The site on ComFB, a late competence development protein from Tissierellales, is a largely helical surface that mixes aliphatic side chains with acidic and basic ones. A binder has to cover the greasy parts without leaving nearby charges buried and unpaired. Here the binder is a nanobody, and every structure and binding outcome below is a prediction, with nothing measured.

Target sequence: MTKNYMEILVKNALNEIIDKYDICKCDKCKKDIMAIALNNLPPKYFLSSNDESEKTSFLLDRQIKISVLAKVIEAIEIFTSKKNLAL

Starting nanobody: QVQLQESGGGLVQAGGSLRLSCVASGRSISNDLDVWFRQAPGKERKFVAAILGEDTVYAESVKGRFTISRDNAKNTVHLQMNSLKPEDTAVYYCHSYDLKEGEGYWGKGTQVTVSS

The predicted pose of the binder on its target:
Amino acid sequence: MTKNYMEILVKNALNEIIDKYDICKCDKCKKDIMAIALNNLPPKYFLSSNDESEKTSFLLDRQIKISVLAKVIEAIEIFTSKKNLAL
Amino acid sequence: QVQLQESGGGLVQAGGSLRLSCVASGRSISNDLDVWFRQAPGKERKFVAAILGEDTVYAESVKGRFTISRDNAKNTVHLQMNSLKPEDTAVYYCHSYDLKEGEGYWGKGTQVTVSS
């Protein structure tokens, strides 16, 4: 199956920081936050001809990791804002 | 107590420029992930630019027009905004994320209004 490698970065970033935010941390809430972040990031797919080192380089790219972390923080804020409005 | 205070907002005509500042007190932000977000009326808060060390990243809508920078001596993060458009109208917030302790801090925001 074709895989969006951005999902790996978003999941890792969210798991790293979510415990330090005062928000709902259940699986449903995490999936919603991930969906918000992924909808606001470019997807990344690799062709069968791409070298495995290209996947590793993407996952370790410092610029991409910074962007992902900022977008996960953004997604947490969007998620919290929607939850507060739905009260 | 950690506080972030934004300044430099105001009213400007399209094509104009503004320089925002976010001054931190209570701790050093030199090693933080510092991020500018913006929120237009009735809209969600959205990423604008981030800086970590010397690395900078930008939202596509502002790339080439906005520049984020840090002055560690003054414990301040800046956002230079050039070629402003009416769609840049928003309250701009700075956010400083302490990667070591996992704590995030928000400023109170500064209004930027770009008239056509």

Numbering runs sequentially along each chain, without an antibody scheme. Each design is compared with the parent, meaning the best design so far, which is initially the starting nanobody.

Predicted affinity following D55->T turns out lower. In the parent, D55 in CDR2 lies against the target's R62, Q63 and I66 and forms a salt bridge with R62. Threonine keeps those neighbours but offers R62 only a neutral hydrogen bond, probably a poor exchange for an ion pair. The binder's Y97 also loses contact with target I73.

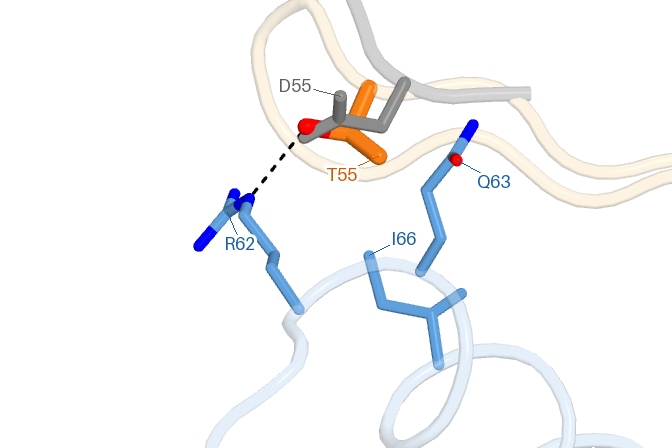
D55->T beside target R62, Q63 and I66, with the old side chain gray, the new one orange and target residues blue, as in all close-ups. Here and below, any dashes link polar atoms that lie close in one sampled model; a bond that most other predictions lack is treated as absent in the text.

Variant L33->Y is predicted to be strongly affinity-lowering. The CDR1 leucine rests on target L69, a simple aliphatic match. The tyrosine variant cannot be placed reliably on the target, so I can only infer that a rigid ring with a polar tip fits this spot badly.

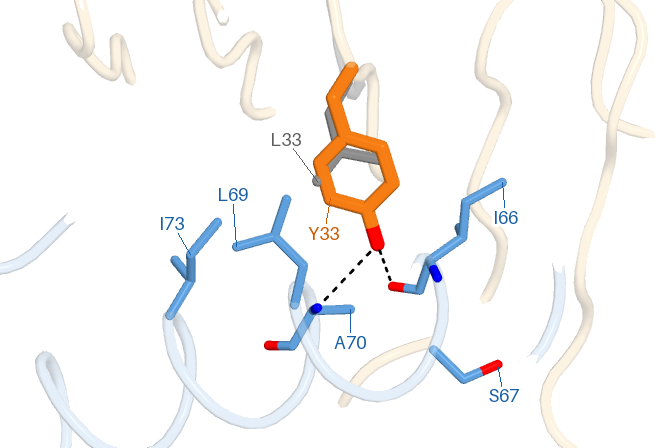
L33->Y with target I66, S67, L69, A70 and I73.

When introduced into this binder, D55->L is expected to impair binding. Leucine could in principle lie against target I66, but it has nothing to replace the salt bridge to R62. The modelled complex becomes too uncertain to read new contacts from.

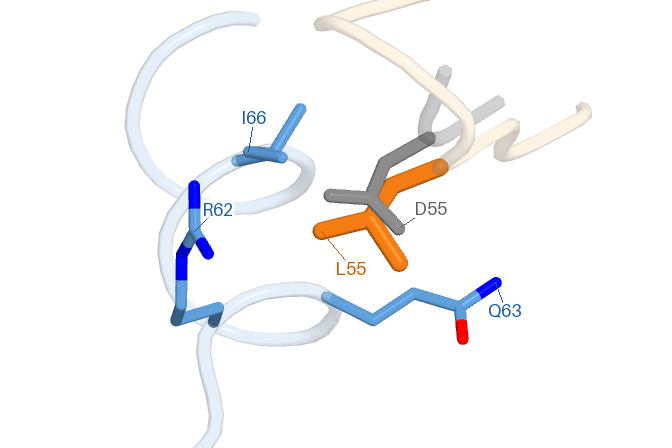
D55->L with target R62, Q63 and I66.

Computed affinity after A50->Y comes out much lower. This CDR2 alanine only grazes target I66 and A70, which might suggest space to fill. Yet tyrosine yields no dependable binding geometry, so any gap is probably too small for a ring.

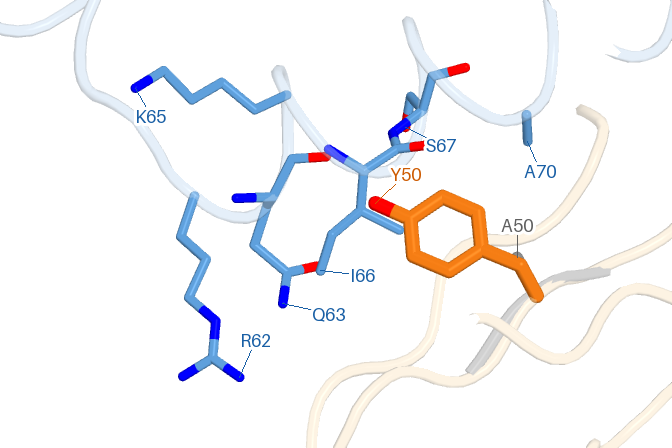
A50->Y laid onto the parent's pose, near target Q63, I66, S67 and A70.

The prediction marks D55->S as strongly affinity-lowering. Serine gives up the charge that pairs with target R62 and has little surface to set against Q63 and I66. With no trustworthy complex to inspect, it is unclear why it fares worse than threonine.

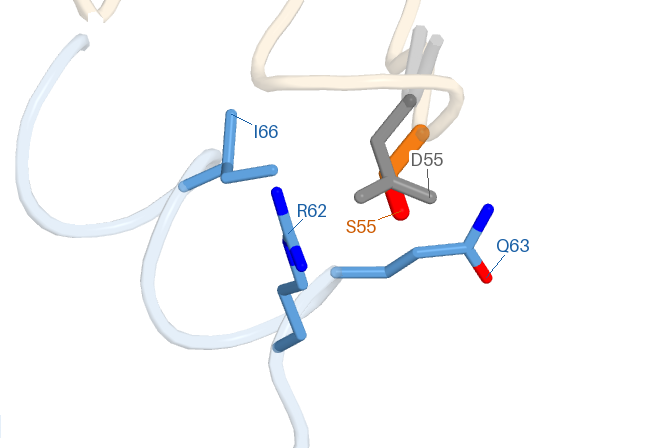
D55->S with target R62, Q63 and I66.

Introducing E101->I has essentially no effect on predicted binding. This CDR3 position only brushes target K20 with either side chain, so the glutamate's charge seems to contribute little. The binder's Y97 contact with target I73 and its W106 hydrogen bond to target E77 both disappear without evident cost.

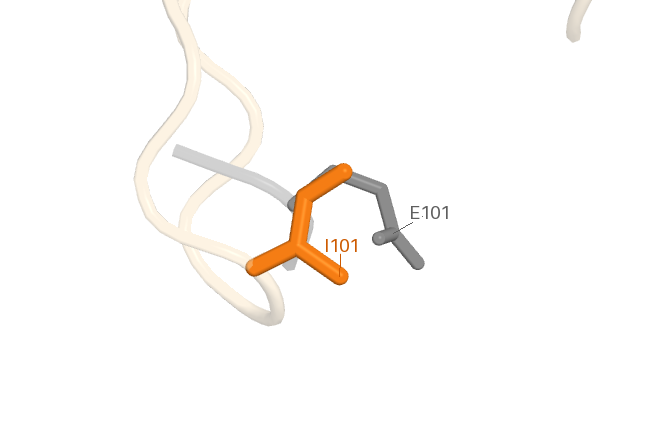
E101->I, with no target residue close enough to draw.

Modelled affinity following L99->V is about unchanged. The CDR3 leucine is only just within reach of target L69, and the shorter valine makes no persistent contact. The binder's Y97 picks up L69, while W106 loses its hydrogen bond to target E77.

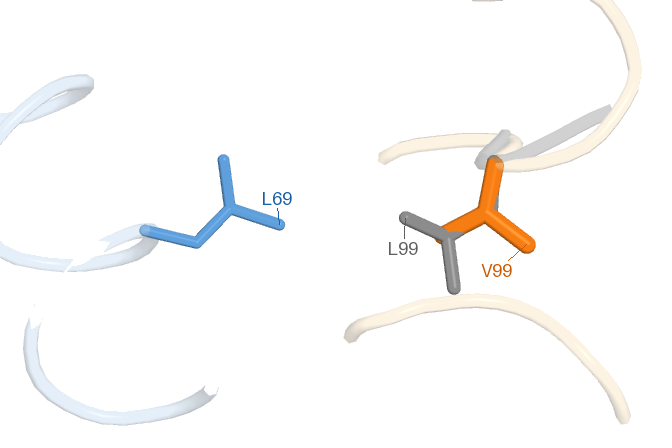
L99->V with target L69.

Variant H95->I is computed to be strongly affinity-lowering. H95, at the base of CDR3, sits against target I73. Isoleucine looks like a natural partner for it, but the variant finds no convincing placement. The flat shape or polar nitrogens of histidine may matter more than hydrophobicity.

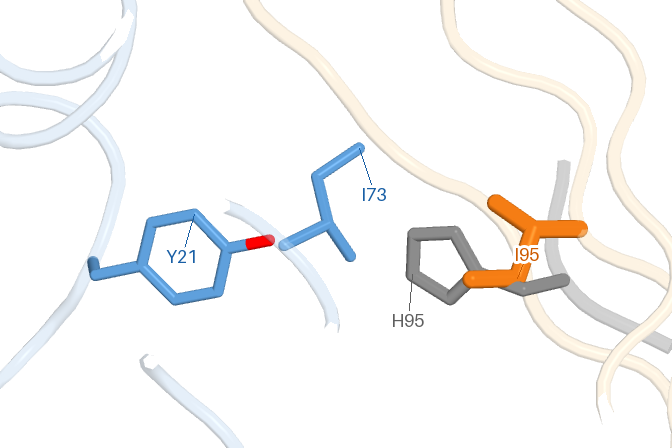
H95->I with target Y21 and I73.

Putting D55->R into the binder severely impairs predicted binding. A positive charge replaces the negative one that pairs with target R62. Repulsion is a plausible contributor, though the complex is too poorly defined to show it.

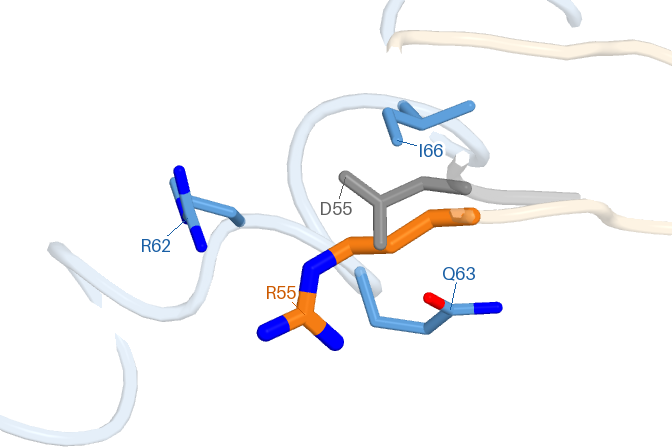
D55->R with target R62, Q63 and I66.

Predicted affinity with V57->L turns out much lower. The CDR2 valine nestles against target Q63 and I66, whereas the leucine variant has no well-defined arrangement on the target. Leucine is longer and branches further out, so I suspect the fit here is tight.

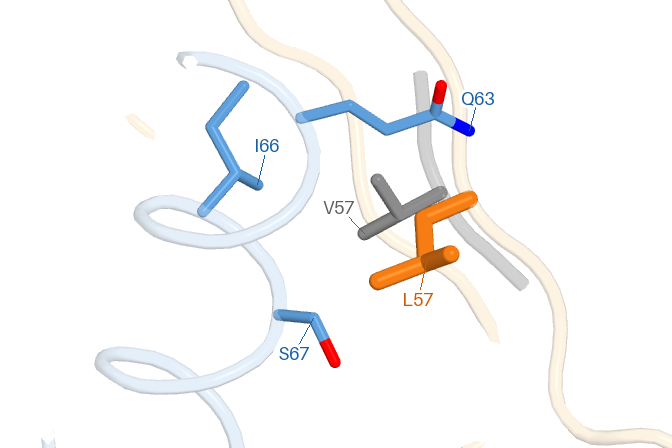
V57->L with target Q63, I66 and S67.

Variant L33->I is predicted to be affinity-lowering, though less so than tyrosine. Isoleucine has the size and hydrophobicity of the leucine that meets target L69, yet its complex is also uncertain. Together, these variants suggest that the position is sensitive to shape.

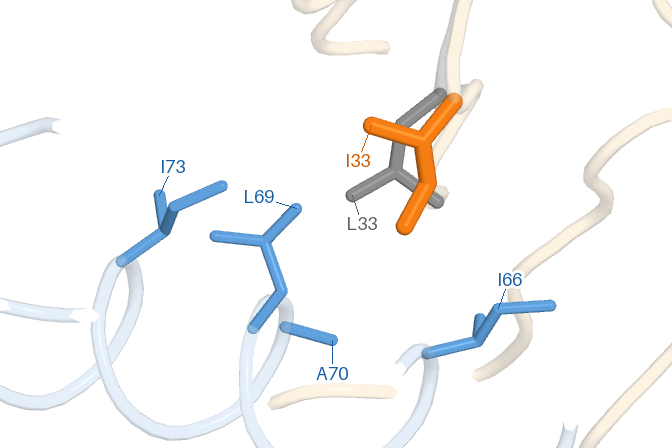
L33->I with target I66, L69, A70 and I73.

When introduced, L99->I leaves expected binding about the same. As with valine, the marginal contact with target L69 fades and the binder's Y97 takes it up. Position 99 seems peripheral enough to accept any of these aliphatic residues.

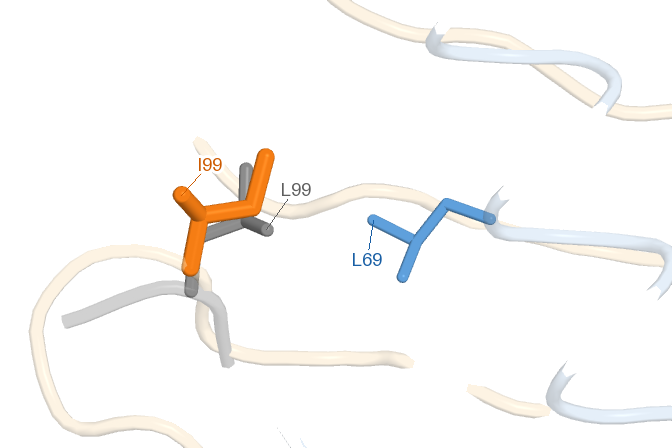
L99->I with target L69.

Computed affinity following H95->R is much lower. A long, charged chain replaces the compact ring against target I73, and no reliable complex emerges. Since isoleucine also fares badly, the likeliest common cause is loss of the ring's particular fit.

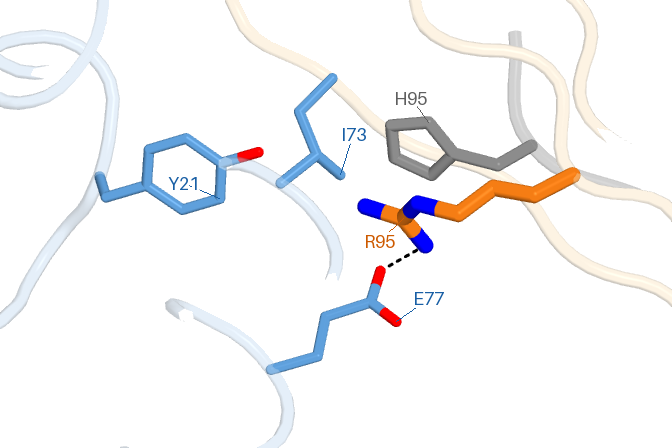
H95->R with target Y21, I73 and E77.

The model rates D55->M as strongly affinity-lowering. Methionine is flexible but cannot pair with the charge of target R62, and its placement is uncertain. Every replacement tried here removes the carboxylate, which probably explains the direction of the changes, though not their differing sizes.

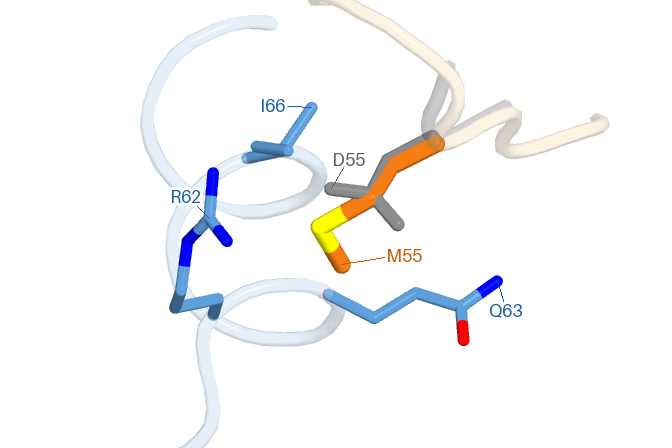
D55->M with target R62, Q63 and I66.

Introducing G104->P greatly improves predicted binding. The CDR3 glycine has no lasting target contact, whereas proline lies against K20 and Y21 in a target loop. The binder's H95 now also reaches Y21, and its Y97 reaches K20. In exchange, binder V35 leaves target A70, Y97 leaves I73, and W106 loses its hydrogen bond to E77.

Proline's ring suits an aromatic neighbour and the hydrocarbon stem of a lysine, and it may also stiffen CDR3 in a useful shape. This design becomes the parent.

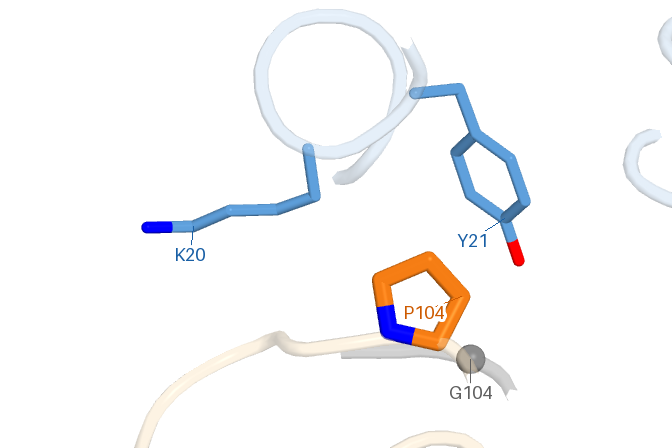
G104->P with target K20 and Y21.

Predicted affinity after T56->A is about unchanged. Both side chains at this CDR2 position only skim target Q63, so there appears to be little to lose. The parent keeps its threonine.

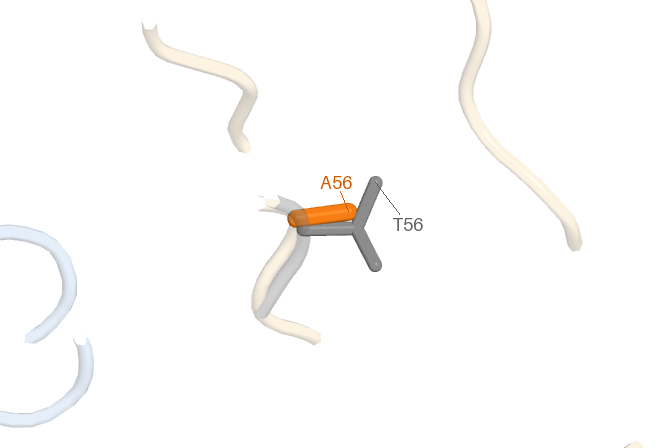
T56->A, with no target residue close enough to draw.

Variant G102->R is computed to be affinity-enhancing. The CDR3 glycine hardly reaches target K20, but arginine forms a salt bridge with target D19 and hydrogen bonds to the backbone of N15 and E16. Its guanidinium group suits this spot, where a helix gives way to a loop and offers both backbone oxygens and a carboxylate. The binder's E103 also gains packing and a salt bridge with K20, while Y97 lets go of that lysine. This design, carrying P104 and R102, becomes the parent.

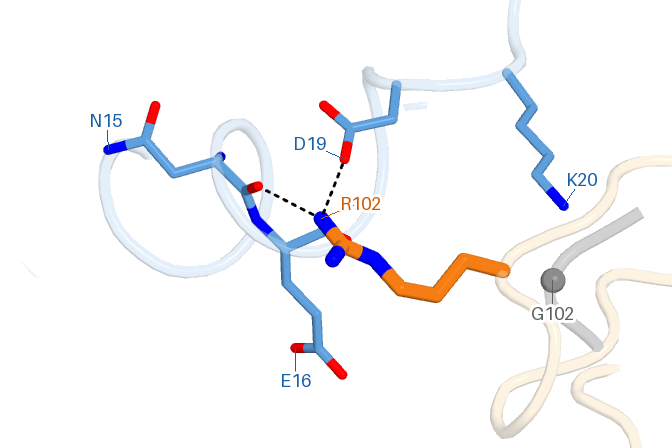
G102->R with target N15, E16, D19 and K20.

Introduced into this new parent, T56->A has no appreciable effect on predicted binding. Here the threonine has a backbone hydrogen bond with target Q63, which alanine reduces to a glancing contact. That bond seems to be worth little, and the mutation is not kept.

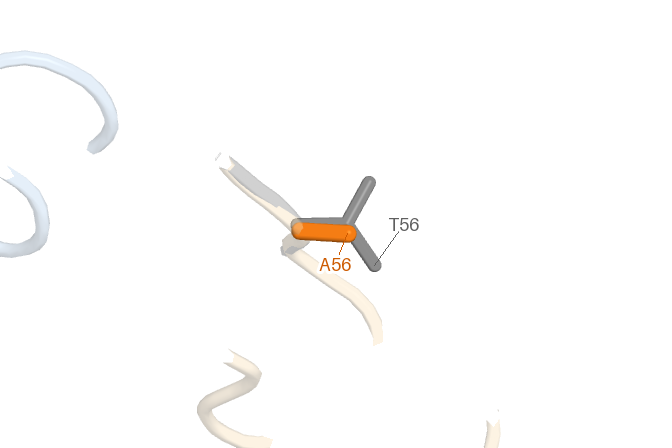
T56->A in the R102 parent, with no target residue close enough to draw.

Modelled affinity following D32->N turns out about the same. Neither side chain at this CDR1 position holds a contact with the target, so removing the charge probably matters little. The binder's F47 loses its contact with target K71, and the parent stays as it is.

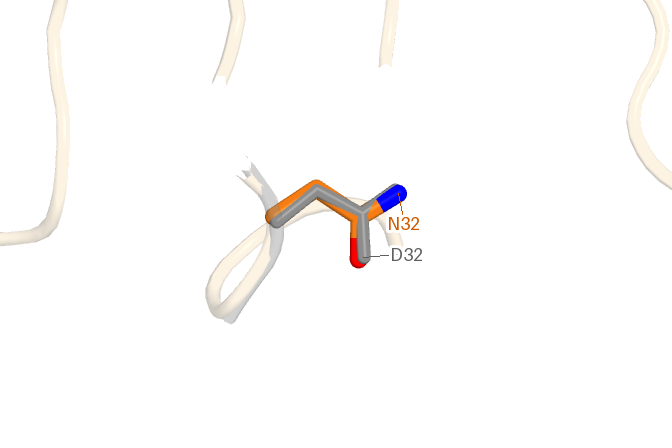
D32->N, with no target residue close enough to draw.

The best design overall is the starting nanobody with G104->P and G102->R. It is predicted to bind far better than the start, and its interface is modelled with confidence.

Final sequence: QVQLQESGGGLVQAGGSLRLSCVASGRSISNDLDVWFRQAPGKERKFVAAILGEDTVYAESVKGRFTISRDNAKNTVHLQMNSLKPEDTAVYYCHSYDLKEREPYWGKGTQVTVSS

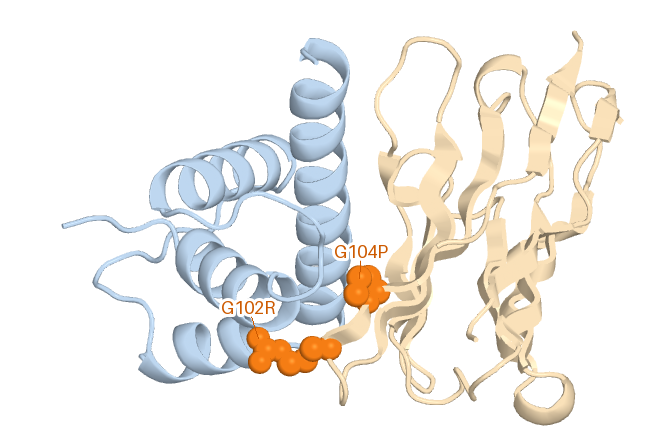
The whole final complex, with the target pale blue, the binder pale orange and the side chains changed from the start as orange spheres.

For this target, the predictions favor a closely fitted cover over the hydrophobic helix face. Keep binder L33 on target L69, L52 and V57 on I66, and the H95 ring against I73 and Y21, with a small residue at position 50. The framework takes part too, although it is not varied here: F37 and F47 cover the target between A70 and E74, W106 rests on E77, and R45 and K46 pair with E77 and E74.

Around that core, the predictions favor matched charges, with binder D55 facing target R62, R102 facing D19 and E103 facing K20. The modelled gains come from CDR3 glycines that initially make little or no contact, especially a proline at 104 against target K20 and Y21. Binder positions 32, 56, 99 and 101 tolerate the mutations tried but gain nothing. The changes to avoid, by these predictions, are removing the acid at 55, adding a bulky ring at 33 or 50, replacing H95 with an aliphatic or long basic residue, and even conservative swaps at 33 and 57.